User: The target is catechol 2,3-dioxygenase from Paenibacillus: MTQTLTGIDHVQLPVSNLEQSIEWYGKMFGCTLLDNYGECAMLKLENGPNLMLWQSNDYSSAHFDKDGETMPVIFFRSNEIDLLARRLEEEQVRIVSFDDGGFAKFLKFYDINDNFIGVLQLAEA

The starting antibody Fv is: VH: QITLKESGPTLVKPTQTLTLTCTFSGFSIDQPFISISWIRQPPGKALEWLALILRSGKERNNPSLKSRLTVTKDTSKNQVVLTMTNMDPVDTATYYCARVNNLFYFDYWGQGTLVTVSS VL: DIQMTQSPSSLSTSVGDRVTITCRASQGIRRPLAWYQQKPGKAPKLLIYEASKLQSGVASRFSGSGSGTDFTFTISSLQPEDVATYFCQQHINYLFTFGQGTKLEIK

Structure prediction before any mutation:
């Protein structure tokens, strides 16, 4: 079977205020701005696909529902998940859960645009 | 069972400093994602958020009152203390402490204490 | 600062009636919107959080909906014990603001 998709190019999130969101993502996650196109911007992560933020005023957010439960569309990887969780708490971010499953820690929260974000950190061997 | 109770003076003179203590049980403010907030309600008027104190001890204050407010905690006593300086008759209100959950809603409230500011 | 404007300011209706209260935000918010019930002389009680989710132990006749700037709180069939003042509350940008309240009475 020929594989007609070869990778994820980027991931997109809606935001209510582009400049504020670029700053917040930089502060909270360490993302760096690659390009600002006016109504959207590309942010760089250390690894993996880039993140595109889109200015939107219709109050949508990234998530899906499964049997009445809100689920994140995106899971980010982290090597500093405990630091992230403390930083989110200090900034009064709505944190849904922070769990240790043994093989990984899982953190789920809503960003300042109400996007539902998952983060995981694999346990060290 | 989670409970909160406000204590302190019920009558304060203008210019004095108000000190209120919130004593709570059934939870600890060392628990992740739990904090305590102060809210007041003037007679017949809307609720007004005053401040909260995070598990770390960092406080967040209503900007309109920020210079007058201090919030501290004593985790071993299950207490949070509000200090409000330069009281004025317009500050007459019922003062509540409330628990703030992981999603930042006030899920448990104390019964409130009425503080009257008059000469 | 986000201002929350409720309407109506007061409402008098009959047991069994459907009650609708609205809350309008001065700028857009998404999910962090709550509704509280406050009976005379008592502390507020959380009924609805995240705009539409029912707090544990709260009767199913209470519901909430909306997003953006317009939010609605509904009592599907008014009961005598529902006489109270109802407040909306938002919390974005590290600030908590309350609506001015809607006083609900039974005719």
């Amino acid at each position: 079977m020929t594989q007609t998709l070869t990778g994820i190019d980027h991931v997109q999130l809606p935001v209510s205020n582009l400049e504020q969101s670029i700053e917040w993502y930089g502060k909270m996650f360490g993302c760096t701005l690659l390009d600002n196109y006016g109504e959207c911007a590309m942010l760089k992560l250390e690894n993996g696909p880039n993140l595109m933020l889109w200015q939107s005023n219709d109050y949508s957010s990234a998530h899906f529902d499964k049997d009445g439960e809100t689920m994140p569309v995106i899971f980010f990887r982290s090597n500093e998940i405990d630091l992230l969780a403390r930083r989110l708490e200090e900034e009064q971010v709505r944190i849904v859960s922070f769990d240790d499953g043994g093989f990984a820690k899982f953190l789920k929260f809503y960003d300042i645009n109400d996007n539902f974000i998952g983060v995981l950190q694999l346990a060290e061997a | 069972q989670i409970t909160l109770k406000e204590s302190g003076p019920t009558l304060v003179k203008p210019t004095q400093t108000l000190t209120l203590t919130c004593t709570f049980s059934g939870f600890s403010i060392d628990q992740p994602f739990i904090s305590i907030s102060w809210i007041r309600q003037p007679p017949g008027k809307a609720l007004e958020w005053l401040a909260l104190i995070l598990r770390s001890g960092k406080e967040r204050n209503n900007p309109s009152l920020k210079s007058r407010l201090t919030v501290t905690k004593d985790t071993s006593k299950n207490q949070v203390v509000l200090t409000m300086t330069n009281m004025d008759p317009v500050d007459t209100a019922t003062y509540y402490c409330a628990r703030v959950n992981n999603l930042f809603y006030f899920d448990y409230w104390g019964q409130g204490t009425l503080v009257t500011v008059s000469s | 600062d986000i201002q929350m404007t409720q309407s109506p300011s007061s409402l008098s209706t009959s047991v069994g009636d459907r009650v609708t209260i609205t809350c309008r935000a001065s700028q857009g918010i998404r999910r962090p919107l709550a509704w509280y019930q406050q009976k005379p002389g008592k502390a507020p009680k959380l009924l609805i959080y995240e705009a539409s989710k029912l707090q544990s132990g709260v009767a199913s006749r209470f519901s909430g909906s909306g997003s953006g700037t317009d939010f609605t709180f509904t009592i599907s069939s008014l009961q005598p014990e529902d006489v109270a003042t109802y407040f909306c509350q938002q919390h974005i940008n590290y600030l908590f603001t309350f609506g001015q309240g809607t006083k609900l009475e039974i005719k």

Where do they meet?

Reply: The complexes are modeled and the outcomes predicted from them; neither is measured. Numbering is sequential along each chain, and antibody residues are marked VH or VL. VH covers the target's helical Glu89 and Glu90 and the loop from Gln92 to Ile95. VL also meets that loop and reaches target Ser16, Tyr59 and Asp114.

User: What does the first step, VH R60L with VL E50I, do?

Reply: Predicted affinity falls sharply. VH Arg60 forms a salt bridge with target Glu91, and VL Glu50 with target Arg94. Hydrophobic replacements cannot do that, but the variant has no reliable pose, and neither substitution can be blamed alone.

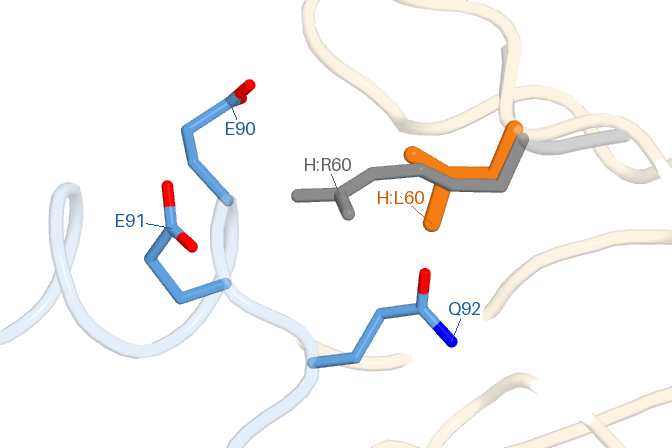
VH R60L laid onto the earlier pose, with the old side chain gray, the new one orange, and target Glu90, Glu91 and Gln92 blue. In every panel, a dashed line is a polar contact in that particular model; the discussion ignores those that don't recur across predictions.

User: And VH L103W, in CDR-H3?

Reply: It comes out far behind the start in the prediction. The leucine rests against target Arg94. Tryptophan may be too bulky there, though the modeled complex is too uncertain to tell.

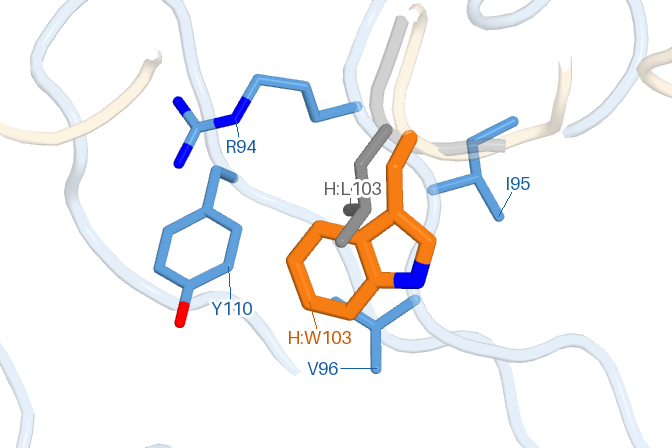
VH L103W with target Arg94, Val96 and Tyr110.

User: What about VL R30L, in CDR-L1?

Reply: It is predicted to be tolerated, without gain, so the start stays. Leucine loses arginine's hydrogen bonds to target Ser16 and nearby backbone but still lies against Tyr59, Asn113 and Asp114, suggesting that packing is much of what arginine contributes.

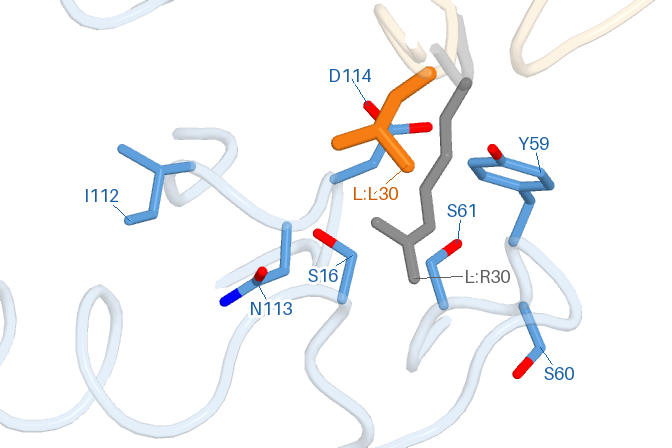
VL R30L with target Ser16, Tyr59, Asn113 and Asp114.

User: How does VH F104L fare?

Reply: It is predicted to bind much more tightly and becomes the best design so far. This CDR-H3 leucine keeps phenylalanine's contacts with target Gln92 and Arg94, though not Val93, while VH Leu54 now reaches Gln92. A smaller side chain may seat the loop better, but the contacts hardly explain so large a gain.

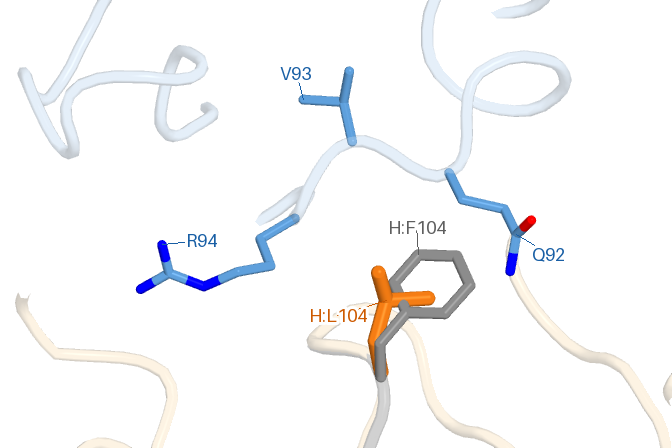
VH F104L with target Gln92, Val93 and Arg94.

User: What if VH S56Y is added, in CDR-H2?

Reply: Predicted affinity falls, so serine stays. Its hydrogen bond to target Glu90 gives way to ring packing against Arg86 and Glu90, and VH Leu54 leaves target Gln92. A small polar group seems better suited to this acidic helix.

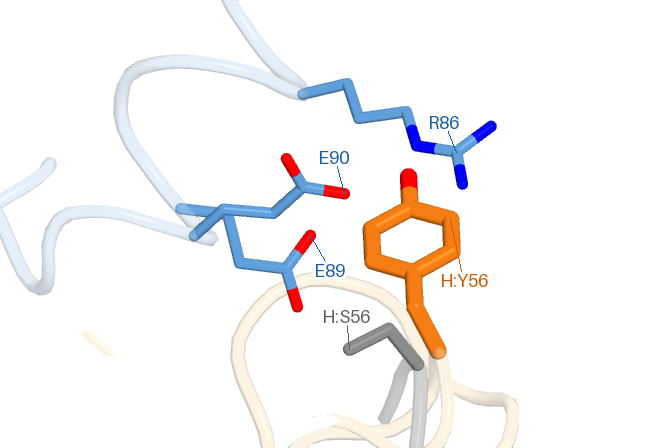
VH S56Y with target Arg86, Glu89 and Glu90.

User: And VH F33M, in CDR-H1?

Reply: It comes out behind in the prediction. Methionine preserves the backbone hydrogen bond to target Glu89 and the contact with Ile95, but loses packing against Glu89 and Phe98. The flat ring probably covers this patch better than a flexible chain.

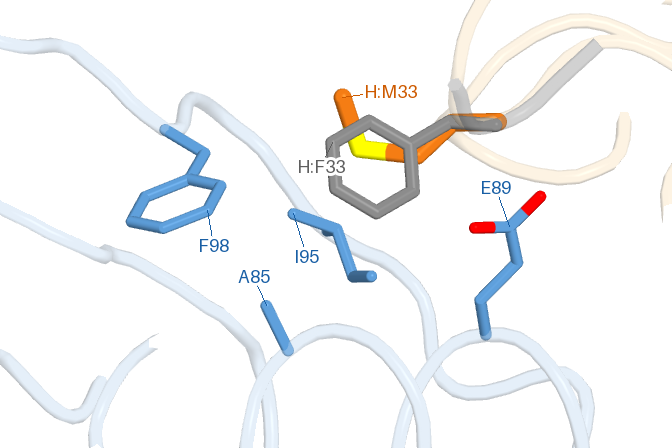
VH F33M with target Glu89, Ile95 and Phe98.

User: What does VL R30Y do?

Reply: Predicted affinity rises, and it joins VH F104L in the best design so far. Tyrosine keeps the packing that arginine and leucine share, extends it to target Ser16, and hydrogen-bonds to Ser16 and Asn113. A rigid ring with a polar tip may supply both kinds of contact with less loss of flexibility than arginine.

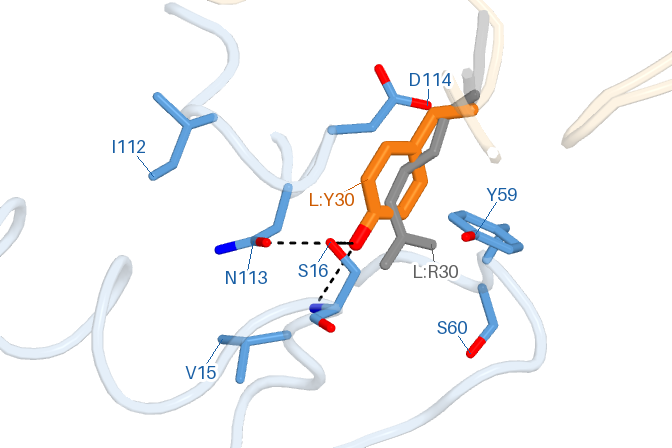
VL R30Y with target Ser16, Tyr59, Asn113 and Asp114.

User: How about VL I92Y, in CDR-L3?

Reply: Predicted affinity is about level, so it is not kept. Isoleucine has no lasting target contact, whereas tyrosine hydrogen-bonds to target Ser16 and the Ile112 backbone. Losses may offset this: VL Tyr30 gives up its bond to target Asn113, and VL Tyr94 its bond to target Glu91.

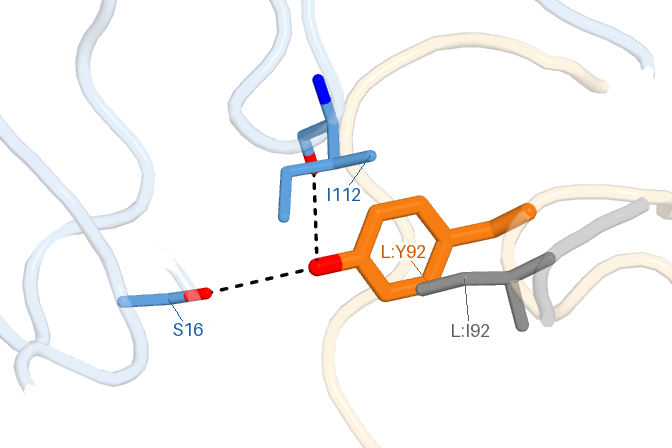
VL I92Y with target Ser16 and Ile112.

User: And VL I92Y together with VL H91Y?

Reply: The pair is predicted to be advantageous, and both carry forward. VL Tyr92 nestles against target Ile112 and bonds to its backbone. VL Tyr91 only grazes target Arg94, as histidine grazes Gln92. VL Arg31 gains a hydrogen bond to target Tyr110, while VL Tyr94 leaves target Glu91. Since VL I92Y alone is neutral, VL Tyr91 seems to matter, perhaps by positioning its neighbors.

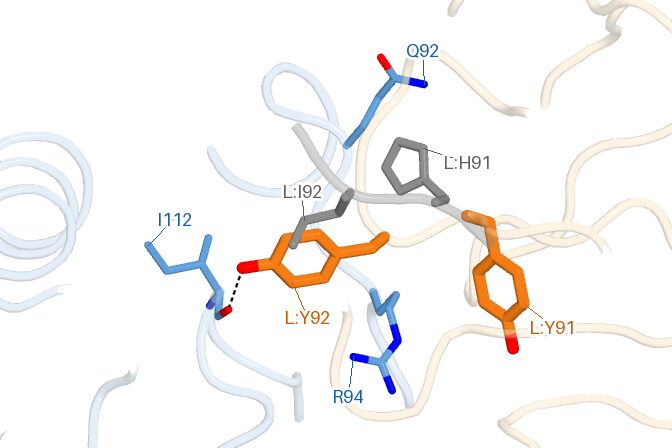
VL H91Y and I92Y with target Gln92, Arg94 and Ile112.

User: What happens with VH F33P plus VL R31F?

Reply: This step is predicted to be severely damaging. Proline, which lacks a backbone NH, loses the hydrogen bond to target Glu89 and merely brushes Ile95. VL Phe31 leans on target Arg94 but forfeits arginine's bond to Tyr110 and salt bridge with Asp114. Either substitution, or both, could be responsible.

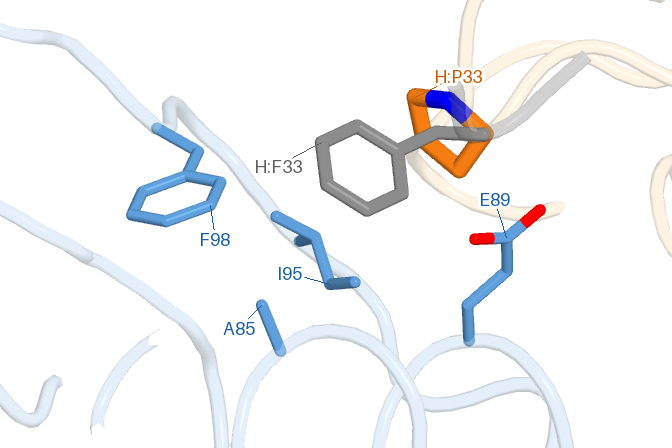
VH F33P with target Glu89, Ile95 and Phe98.

User: And VL Y91W?

Reply: It is predicted to bind more weakly than the best design so far. Tryptophan trades the glancing contact with target Arg94 for packing on Gln92. VL Tyr94 regains target Glu91, but VL Arg31 loses target Tyr110, so the larger ring may undo the arrangement tyrosine supports.

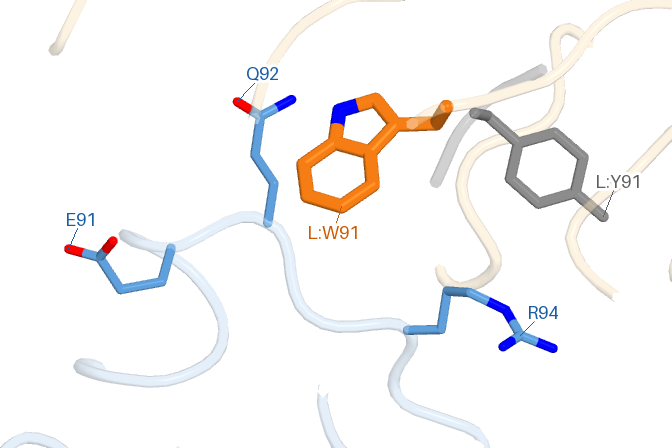
VL Y91W with target Glu91, Gln92 and Arg94.

User: What about VH L104Q?

Reply: The prediction is essentially unchanged, and leucine stays. In this background leucine touches target Gln92, Val93 and Arg94; glutamine drops Val93 but adds a hydrogen bond to Gln92. Moderate size appears more important here than hydrophobicity.

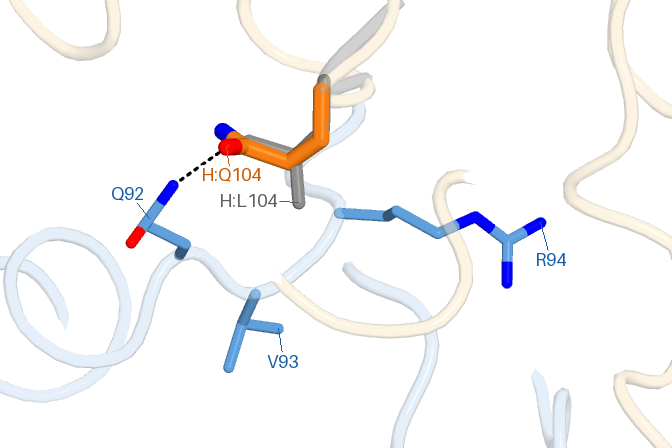
VH L104Q with target Gln92, Val93 and Arg94.

User: How does VH N102W, in CDR-H3, do?

Reply: Predicted affinity falls steeply. Asparagine hydrogen-bonds to the backbone of target Ile95, partly through its own backbone. Tryptophan instead lies along Ile95, Val96 and Ser97, and VL Arg31 loses target Tyr110. Extra surface apparently cannot replace precise backbone pairing.

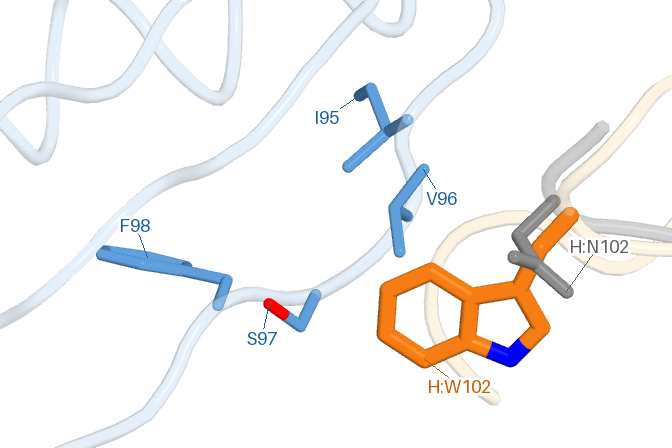
VH N102W with target Ile95, Val96 and Ser97.

User: And VH S56G with VH R60K?

Reply: They come out far behind in the prediction. Glycine removes the hydroxyl that bonds to target Glu90, and lysine may not reproduce arginine's bonds to the Glu90 backbone and Gln92. With no dependable pose and the substitutions made together, the cause stays uncertain.

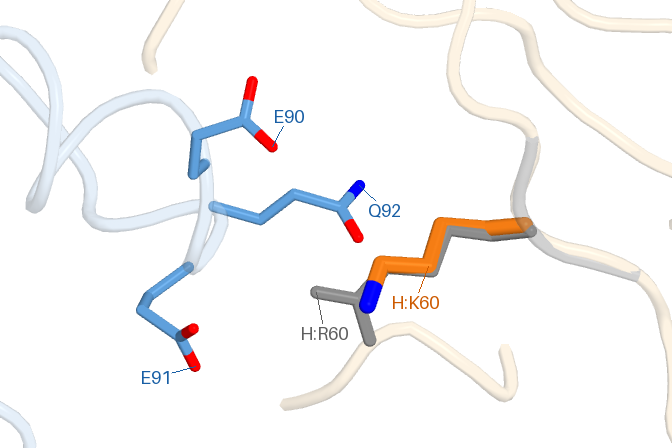
VH R60K laid onto the earlier pose, with target Glu90, Glu91 and Gln92.

User: Which design ranks highest overall?

Reply: The one with VH F104L and VL R30Y, H91Y and I92Y, predicted to bind far more tightly than the start: VH: QITLKESGPTLVKPTQTLTLTCTFSGFSIDQPFISISWIRQPPGKALEWLALILRSGKERNNPSLKSRLTVTKDTSKNQVVLTMTNMDPVDTATYYCARVNNLLYFDYWGQGTLVTVSS VL: DIQMTQSPSSLSTSVGDRVTITCRASQGIYRPLAWYQQKPGKAPKLLIYEASKLQSGVASRFSGSGSGTDFTFTISSLQPEDVATYFCQQYYNYLFTFGQGTKLEIK

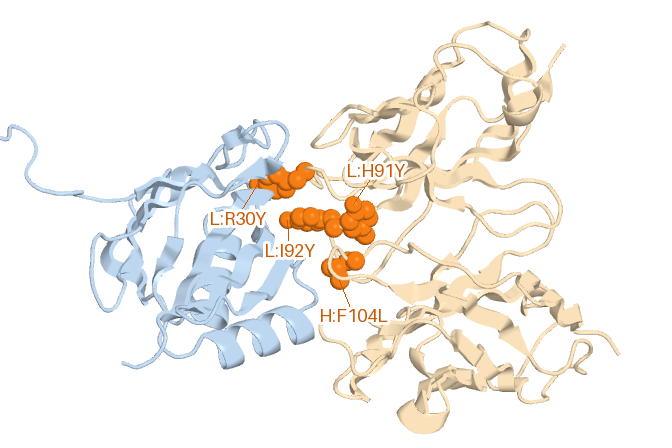
The final complex, target pale blue and binder pale orange, with side chains that differ from the start as orange spheres.

User: What does this target want from a binder?

Reply: Along the target's Gln92 to Ile95 loop, the predictions favor backbone pairing by VH Asn102, leucine at VH 103 and a medium-sized leucine or glutamine at VH 104. At the acidic helix they favor keeping polar VH Ser56 and Arg60, with aromatic VH Phe33 alongside. The top design also retains salt bridges from VH Arg55, VL Glu50 and VL Arg31 to target Glu89, Arg94 and Asp114 respectively, though none is tested alone.

Tyrosine is favored at VL 30, against target Ser16 and Asn113, and as a pair at VL 91 and 92. The predictions argue against tryptophan at VH 102, VH 103 or VL 91, phenylalanine at VH 104, tyrosine at VH 56, and stripping away the polar partners of the target's charged residues.